Shaping a minibinder against an ester cyclase

A tryptophan, with its broad indole ring, sits on a β-sheet face of our target, an ester cyclase from Actinomycetes. Valines and leucines lie nearby, bordered by charged side chains. Against this sheet rests a three-helix binder of 65 residues.

Target sequence: MTDNAAIARRLFTALQDADVPVIHELIAEDLVDHSPMFGRNAFERENLKESAVRFKTAFPDVRIRTEHVLADGDKVLVYEIVSGTHTGPFGERPPTGRTMRVQAAHVLRIAGGKVVEHWSVRELDSMRAALGVDADGTPHGD

Starting binder: MSESSKEIISALAEKLKRNFKKNENSKEIEELMKLIAALFSVIRGFSEEEKEEFFRQAQEELKKR

Backbone model:
């Protein structure tokens, strides 16, 4: 029995921790990510992994609370709260010391025990403010 | 929790269920994501009790055929 809600919960814990082996276990190599956090690269799973590492680097104390998980058929809806403090670097940018608290909803399609598609709606204003970037991830003008 | 809040929560949970169960192709998924964006805007304003009740009812609705 594959419990898709449990897969989703394990995935977000792995993303929180930048636990690459677990991300590889739970995400299909050919993931189609319709809502990438920091843009796209040639491999969607690789983009997800890089985003998780980059995010954890910027927010070493990051916590992802999977407040609610609703599973039906091959789809899982996840409602989560993400929090952290910008105390690590974000690319070449120094930390700002600001906190973020982000609410997000995600839909995952799961096949064969792996996530094969992802969509999300995210409230990113506090994250952008904490990182010192604008709406598309571009640094604020100096 | 007020009776009008309970009625709103029940209606939203049923709407989520109907859209979640029927979304099999990319057009249907686009409609689901529009609904989720709208729900997200509403539930952000809910108390913790109201959020818990919404998700409890959504789960109950999804268990129905």
């Amino acid at each position: 029995m594959t419990d898709n809600a449990a897969i989703a919960r394990r995935l977000f814990t792995a993303l929180q921790d930048a636990d690459v082996p677990v991300i590889h276990e739970l995400i299909a190599e050919d993931l189609v990510d319709h809502s990438p956090m920091f843009g796209r690269n040639a491999f969607e799973r690789e983009n997800l992994k890089e985003s998780a590492v980059r995010f954890k680097t910027a927010f070493p104390d990051v916590r992802i609370r999977t407040e609610h998980v609703l599973a039906d058929g091959d789809k899982v809806l996840v409602y989560e709260i993400v929090s952290g403090t910008h105390t690590g670097p974000f690319g070449e940018r120094p930390p700002t010391g600001r906190t973020m608290r982000v609410q997000a909803a995600h839909v995952l399609r799961i096949a064969g025990g792996k996530v094969v598609e992802h969509w999300s709606v995210r409230e990113l204003d506090s994250m952008r403010a904490a990182l010192g970037v604008d709406a598309d991830g571009t640094p604020h003008g100096d | 929790m007020s009776e009008s809040s309970k009625e709103i929560i029940s209606a939203l949970a049923e709407k989520l269920k109907r859209n979640f169960k029927k979304n099999e192709n990319s057009k249907e998924i686009e409609e689901l994501m529009k609904l989720i964006a709208a729900l997200f805007s509403v539930i952000r304003g809910f108390s913790e009790e109201e959020k818990e009740e919404f998700f409890r009812q959504a789960q109950e609705e999804l268990k129905k055929r």

At the start, the binder's first helix sets Phe20 against target Asp72, Lys75, Val76 and Leu77. After a short loop, its second helix lays Ile29 and Met33 on that tryptophan, target Trp119, and its third helix covers target Leu70.

Every complex here is a computer model, and every outcome a prediction rather than a measurement. Each variant is built from and compared with the reference, the best design so far. All mutations are in the binder.

1. What happens with F40G+F55Y, in the second and third helices?

Prediction: The calculation strongly disfavors the pair. Binder Phe40 lay against target Tyr79, Gln103, Ala104, Ala105 and Glu123, and binder Phe55 against target His68, Leu70 and Tyr79. The variant cannot be placed reliably. Glycine probably leaves a gap and loosens the helix, though the tyrosine may share the blame.

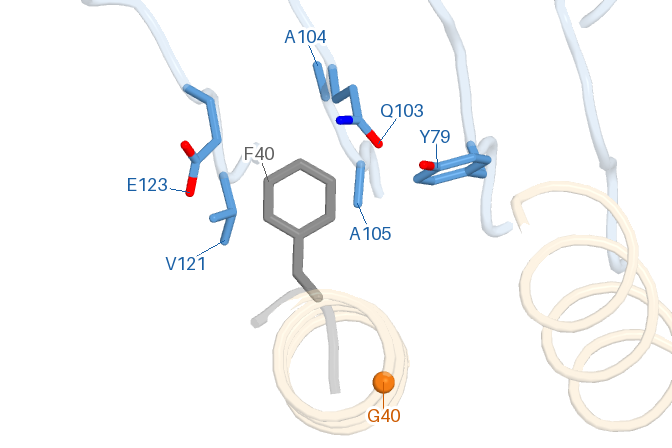
F40G laid onto the reference pose near target Tyr79, Gln103 and Glu123, with the old side chain gray, the new one orange and target residues blue. These views use one predicted model apiece and draw its polar contacts as dashes; the text follows the consensus of the predictions, so the two can differ.

2. How does I29V, one carbon shorter, fare in the second helix?

Prediction: It is favored and becomes the reference. Isoleucine touched target Lys75 and Trp119, whereas valine keeps only the tryptophan. The smaller branched side chain may fit more comfortably, but the contacts alone do not explain the gain.

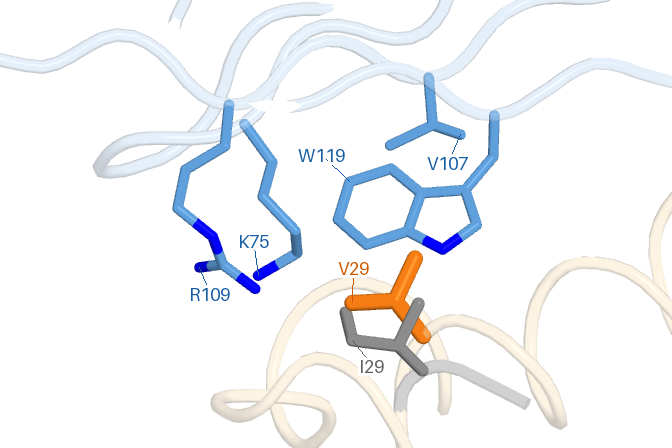
I29V beside target Lys75 and Trp119.

3. What about F20V+E24R, in the first helix and the loop?

Prediction: This variant is heavily disfavored. Binder Phe20 covered target Asp72 and Lys75 through Leu77, while binder Glu24 made a backbone hydrogen bond to target Arg109. No convincing complex remains. Losing the ring could be responsible, as could putting one arginine near another.

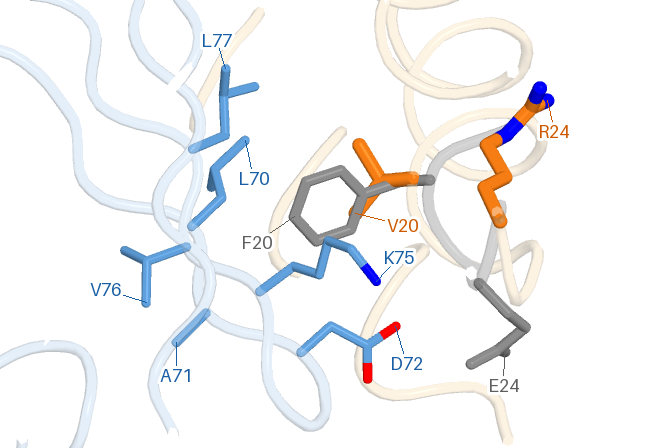
F20V+E24R with target Asp72, Lys75, Val76 and Leu77.

4. How is a charge at position 29, V29E, received?

Prediction: The calculation disfavors it. Valine's packing against target Trp119 gives way to a carboxylate near target Glu117, suggesting repulsion. Binder Leu32 and Ile36 gain some packing, but polar links to target Asp72, Lys75 and Arg109 disappear.

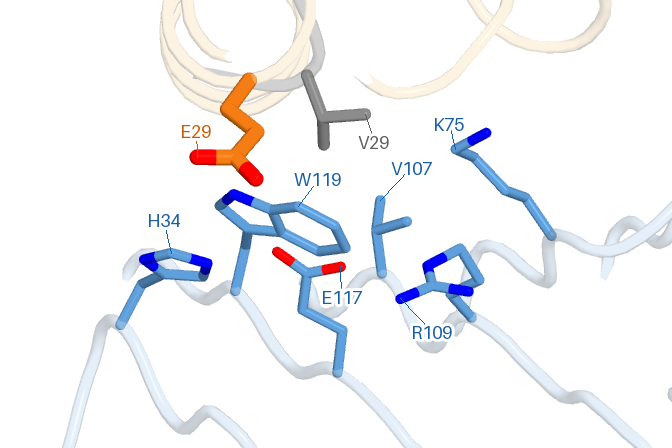
V29E near target Glu117 and Trp119.

5. One residue along, what does E30P do?

Prediction: It is disfavored by a wide margin. The glutamate leaned on target Trp119 and hydrogen-bonded to it, while proline makes no lasting contact. The binder shifts, and its Asn23 loses a backbone hydrogen bond to target Lys75. Lacking an amide hydrogen, proline may also distort the helix.

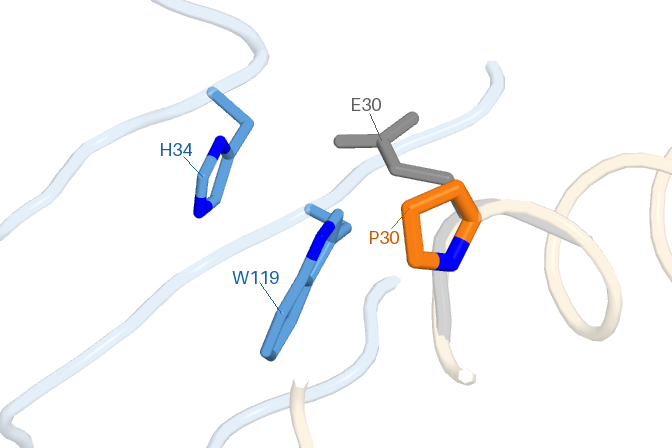
E30P beside target His34 and Trp119.

6. What follows from shortening position 29 again, with V29A?

Prediction: Alanine is strongly disfavored. Valine rested on target Trp119, and without it the model finds no dependable placement. A lone methyl probably falls short of the ring, so this position seems to want a nonpolar group of about valine's size.

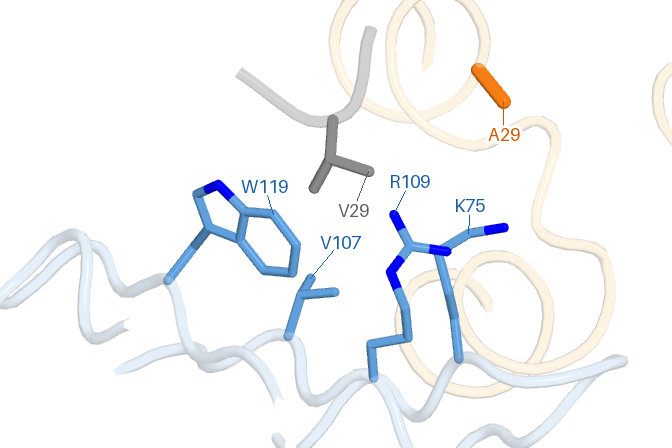
V29A laid onto the reference pose near target Val107 and Trp119.

7. Where the loop meets the second helix, what comes of E24N+S26N?

Prediction: The calculation is indifferent, and the reference stays. Hydrogen bonds from binder Glu24 to target Arg109 and from binder Ser26 to target Glu117 fade to glancing contacts. New packing by binder Leu32 and Phe40 may compensate.

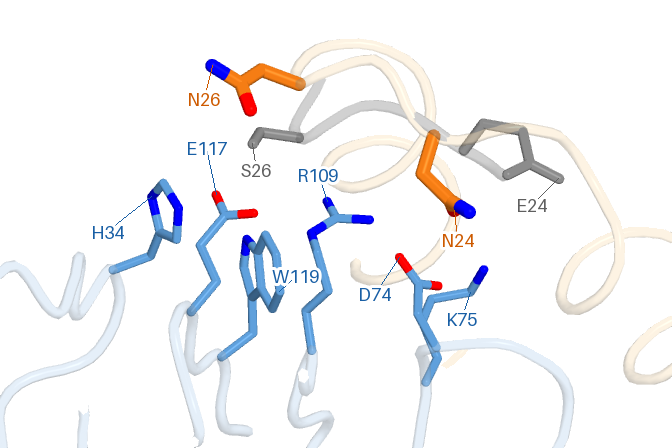
E24N+S26N near target Arg109 and Glu117.

8. What does F20V do by itself?

Prediction: It is sharply disfavored. The phenylalanine spanned target Asp72, Lys75, Val76 and Leu77, and the valine variant has no trustworthy pose. This mutation alone suffices for a setback like that of variant 3, presumably because valine cannot cover the same surface.

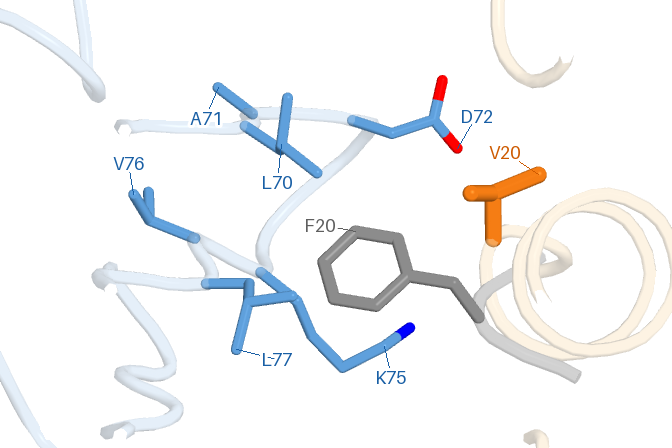
F20V laid onto the reference pose by target Asp72, Lys75 and Leu77.

9. Suppose the loop carries a large ring, as in N25W?

Prediction: The calculation heavily disfavors it. The asparagine only grazed target Arg109, yet with tryptophan the binder's position becomes uncertain. Lost contact hardly explains this; perhaps the ring crowds the site, or the turn needs a backbone shape that asparagine adopts easily.

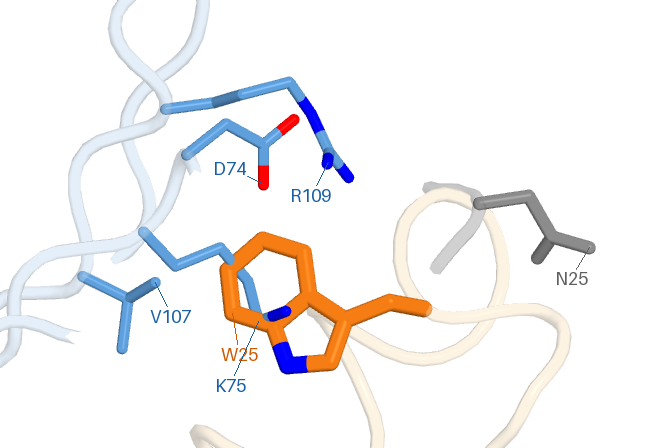
N25W laid onto the reference pose near target Lys75 and Arg109.

10. How does S26K fare at the start of the second helix?

Prediction: It is neither favored nor disfavored, and is not kept. Serine hydrogen-bonded to target Glu117, but lysine, despite its complementary charge, finds no stable partner. The loop loses its backbone hydrogen bonds to the target, possibly offset by added packing from binder Leu32 and Phe40.

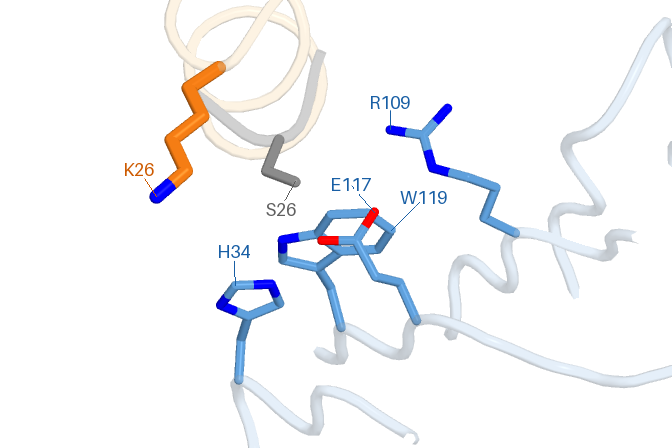
S26K near target Arg109 and Glu117.

11. What is the effect of I36A+A58G, in the second and third helices?

Prediction: Together they are strongly disfavored. Binder Ile36 only brushed target Leu77, Ala105, Val107 and Val121, as binder Ala58 did target Leu70, yet no reliable complex emerges. The damage may lie in the binder's own fold, and cannot be assigned to either mutation.

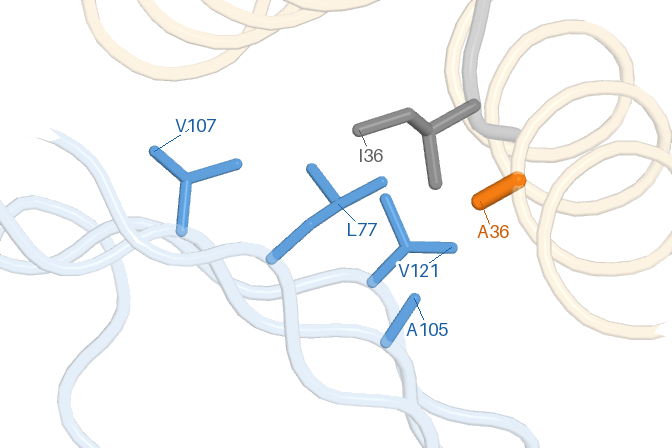
I36A facing target Leu77, Ala105, Val107 and Val121.

12. What if M33Q puts an amide in the second helix?

Prediction: Glutamine is disfavored. Methionine reached across target Val107, Trp119, Ser120 and Val121, whereas glutamine retains only the tryptophan. The binder moves, losing hydrogen bonds to target Lys75, Arg109 and Glu117. A polar tip probably suits this greasy patch poorly.

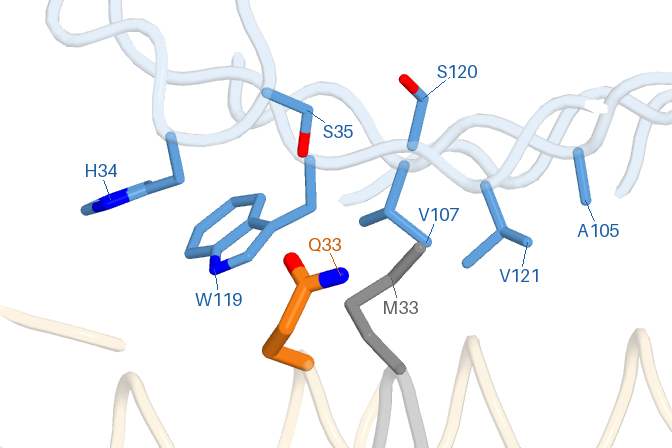
M33Q among target Val107, Trp119, Ser120 and Val121.

13. Back in the loop, does E24D make a difference?

Prediction: The calculation favors it, giving a new reference. Aspartate keeps the backbone hydrogen bond to target Arg109 and adds salt bridges to target Lys75 and Arg109. The shorter side chain appears to hold its charge better placed between them. Binder Phe40 also trades target Ala105 for Gln103 and Glu123.

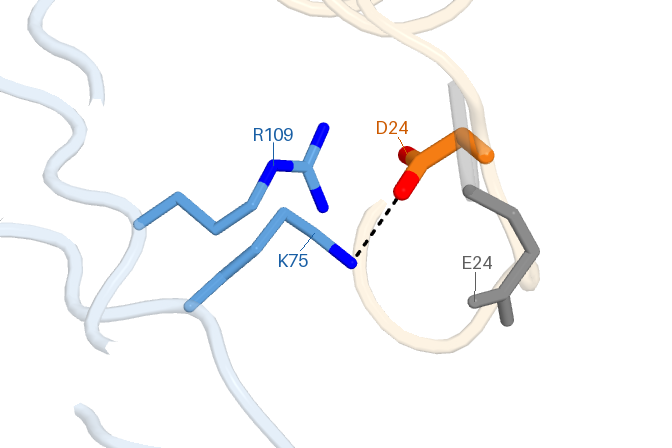
E24D with target Lys75 and Arg109.

14. How do S26H+M33L, both in the second helix, turn out?

Prediction: They are heavily disfavored. Binder Ser26 bonded to target Glu117, and binder Met33 lay on target Val107, Trp119 and Ser120; now the model cannot seat the binder with confidence. Branched leucine may fit less well than flexible methionine, but histidine could also be the cause.

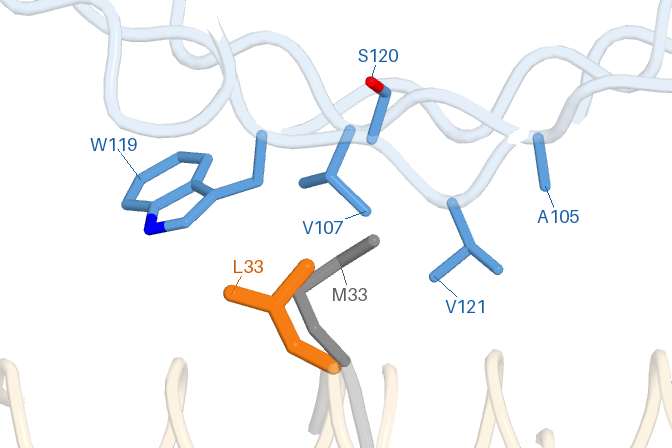
M33L beside target Val107, Trp119 and Ser120.

15. In the third helix, what does F54L bring?

Prediction: Leucine is disfavored by a large margin. Neither residue holds a consistent contact with the target, so the interface offers no explanation. The ring may help brace the binder's helices against one another.

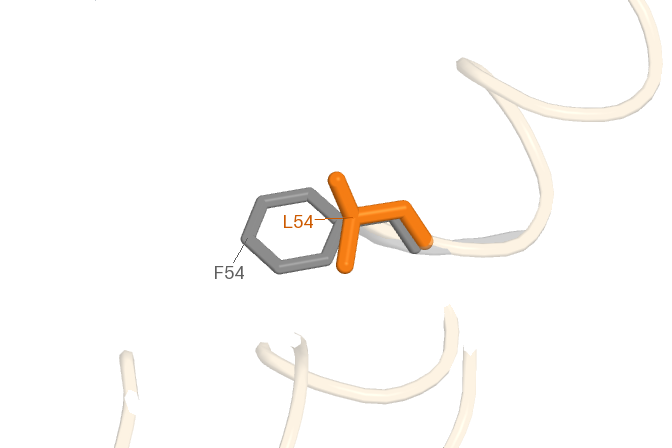
F54L, with no target residue close enough to draw.

16. And N23A+Q59R, in the loop and third helix?

Prediction: This pair is favored and is carried forward as the reference. Binder Ala23 makes a backbone hydrogen bond to target Lys75, which Asn23 was no longer holding steadily. Binder Arg59 rests on target Leu70, as glutamine did. The restored bond may help, but neither mutation is tested alone.

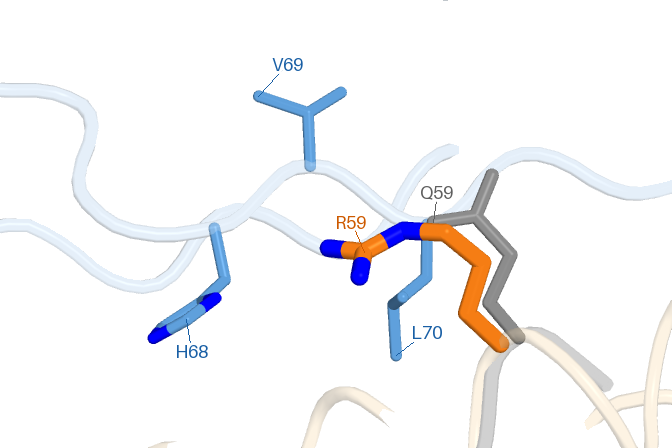
Q59R near target His68, Val69 and Leu70.

17. What happens with two tyrosines, F20Y+R44Y?

Prediction: The calculation strongly disfavors them. Binder Phe20 sat against target Asp72 and Lys75 through Leu77, and binder Arg44 formed a salt bridge with target Glu123. The variant finds no well-defined position. Burying a hydroxyl, removing the charge pair, or both could account for it.

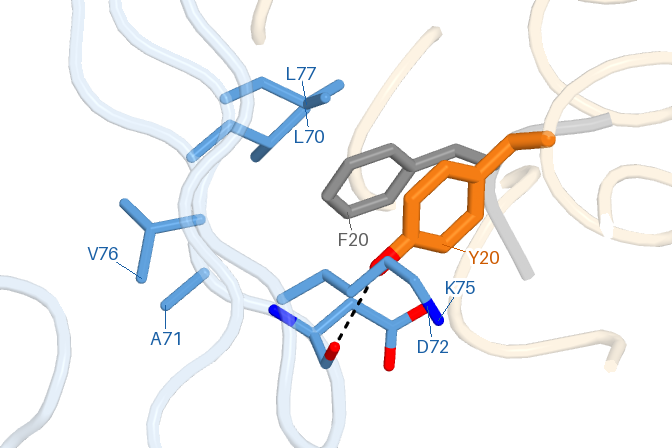
F20Y by target Asp72, Lys75, Val76 and Leu77.

18. In the first helix, how does K17A fare?

Prediction: It comes out about level, so the reference stands. Neither lysine nor alanine engages the target steadily. Binder Lys21 loses its salt bridge with target Asp72 while binder Phe20 gains target Leu70 and Ala71, changes that may cancel.

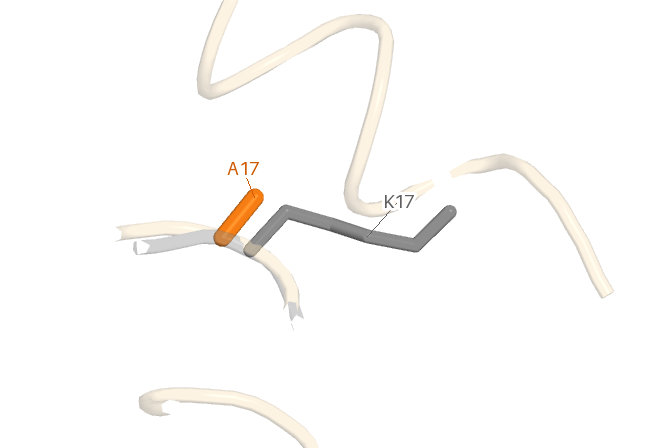
K17A, with no target residue near enough to show.

The best design overall is variant 16, which carries N23A+E24D+I29V+Q59R and is strongly favored over the start.

Final binder: MSESSKEIISALAEKLKRNFKKADNSKEVEELMKLIAALFSVIRGFSEEEKEEFFRQAREELKKR

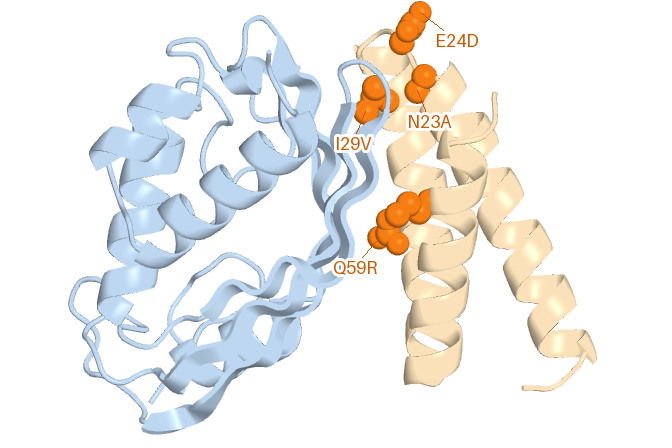
The final complex, with the target pale blue, the binder pale orange and side chains that differ from the start as orange spheres.

So what does this target want? The predictions favor a nonpolar face spread across its sheet. On the binder, that means phenylalanine at 20 against target Lys75 through Leu77, valine at 29 on target Trp119, and methionine at 33 reaching target Val107 and Trp119. Binder Phe40 and Phe55 both meet target Tyr79, although their separate contributions are untested.

Around that face, the favored design supplies complementary polar groups. Binder Lys21 pairs with target Asp72, and binder Arg44 with target Glu123. The binder's loop makes backbone hydrogen bonds to target Lys75 and Arg109, with aspartate preferred at 24, though its salt bridges do not persist in the final model. Binder positions 17 and 26 tolerate some change.

The predictions argue against shrinking the ring at binder position 20, placing alanine or an acid at 29, proline at 30, an amide at 33 or tryptophan at 25. They also favor keeping binder Phe54, a reminder that a residue can matter without steadily touching the target.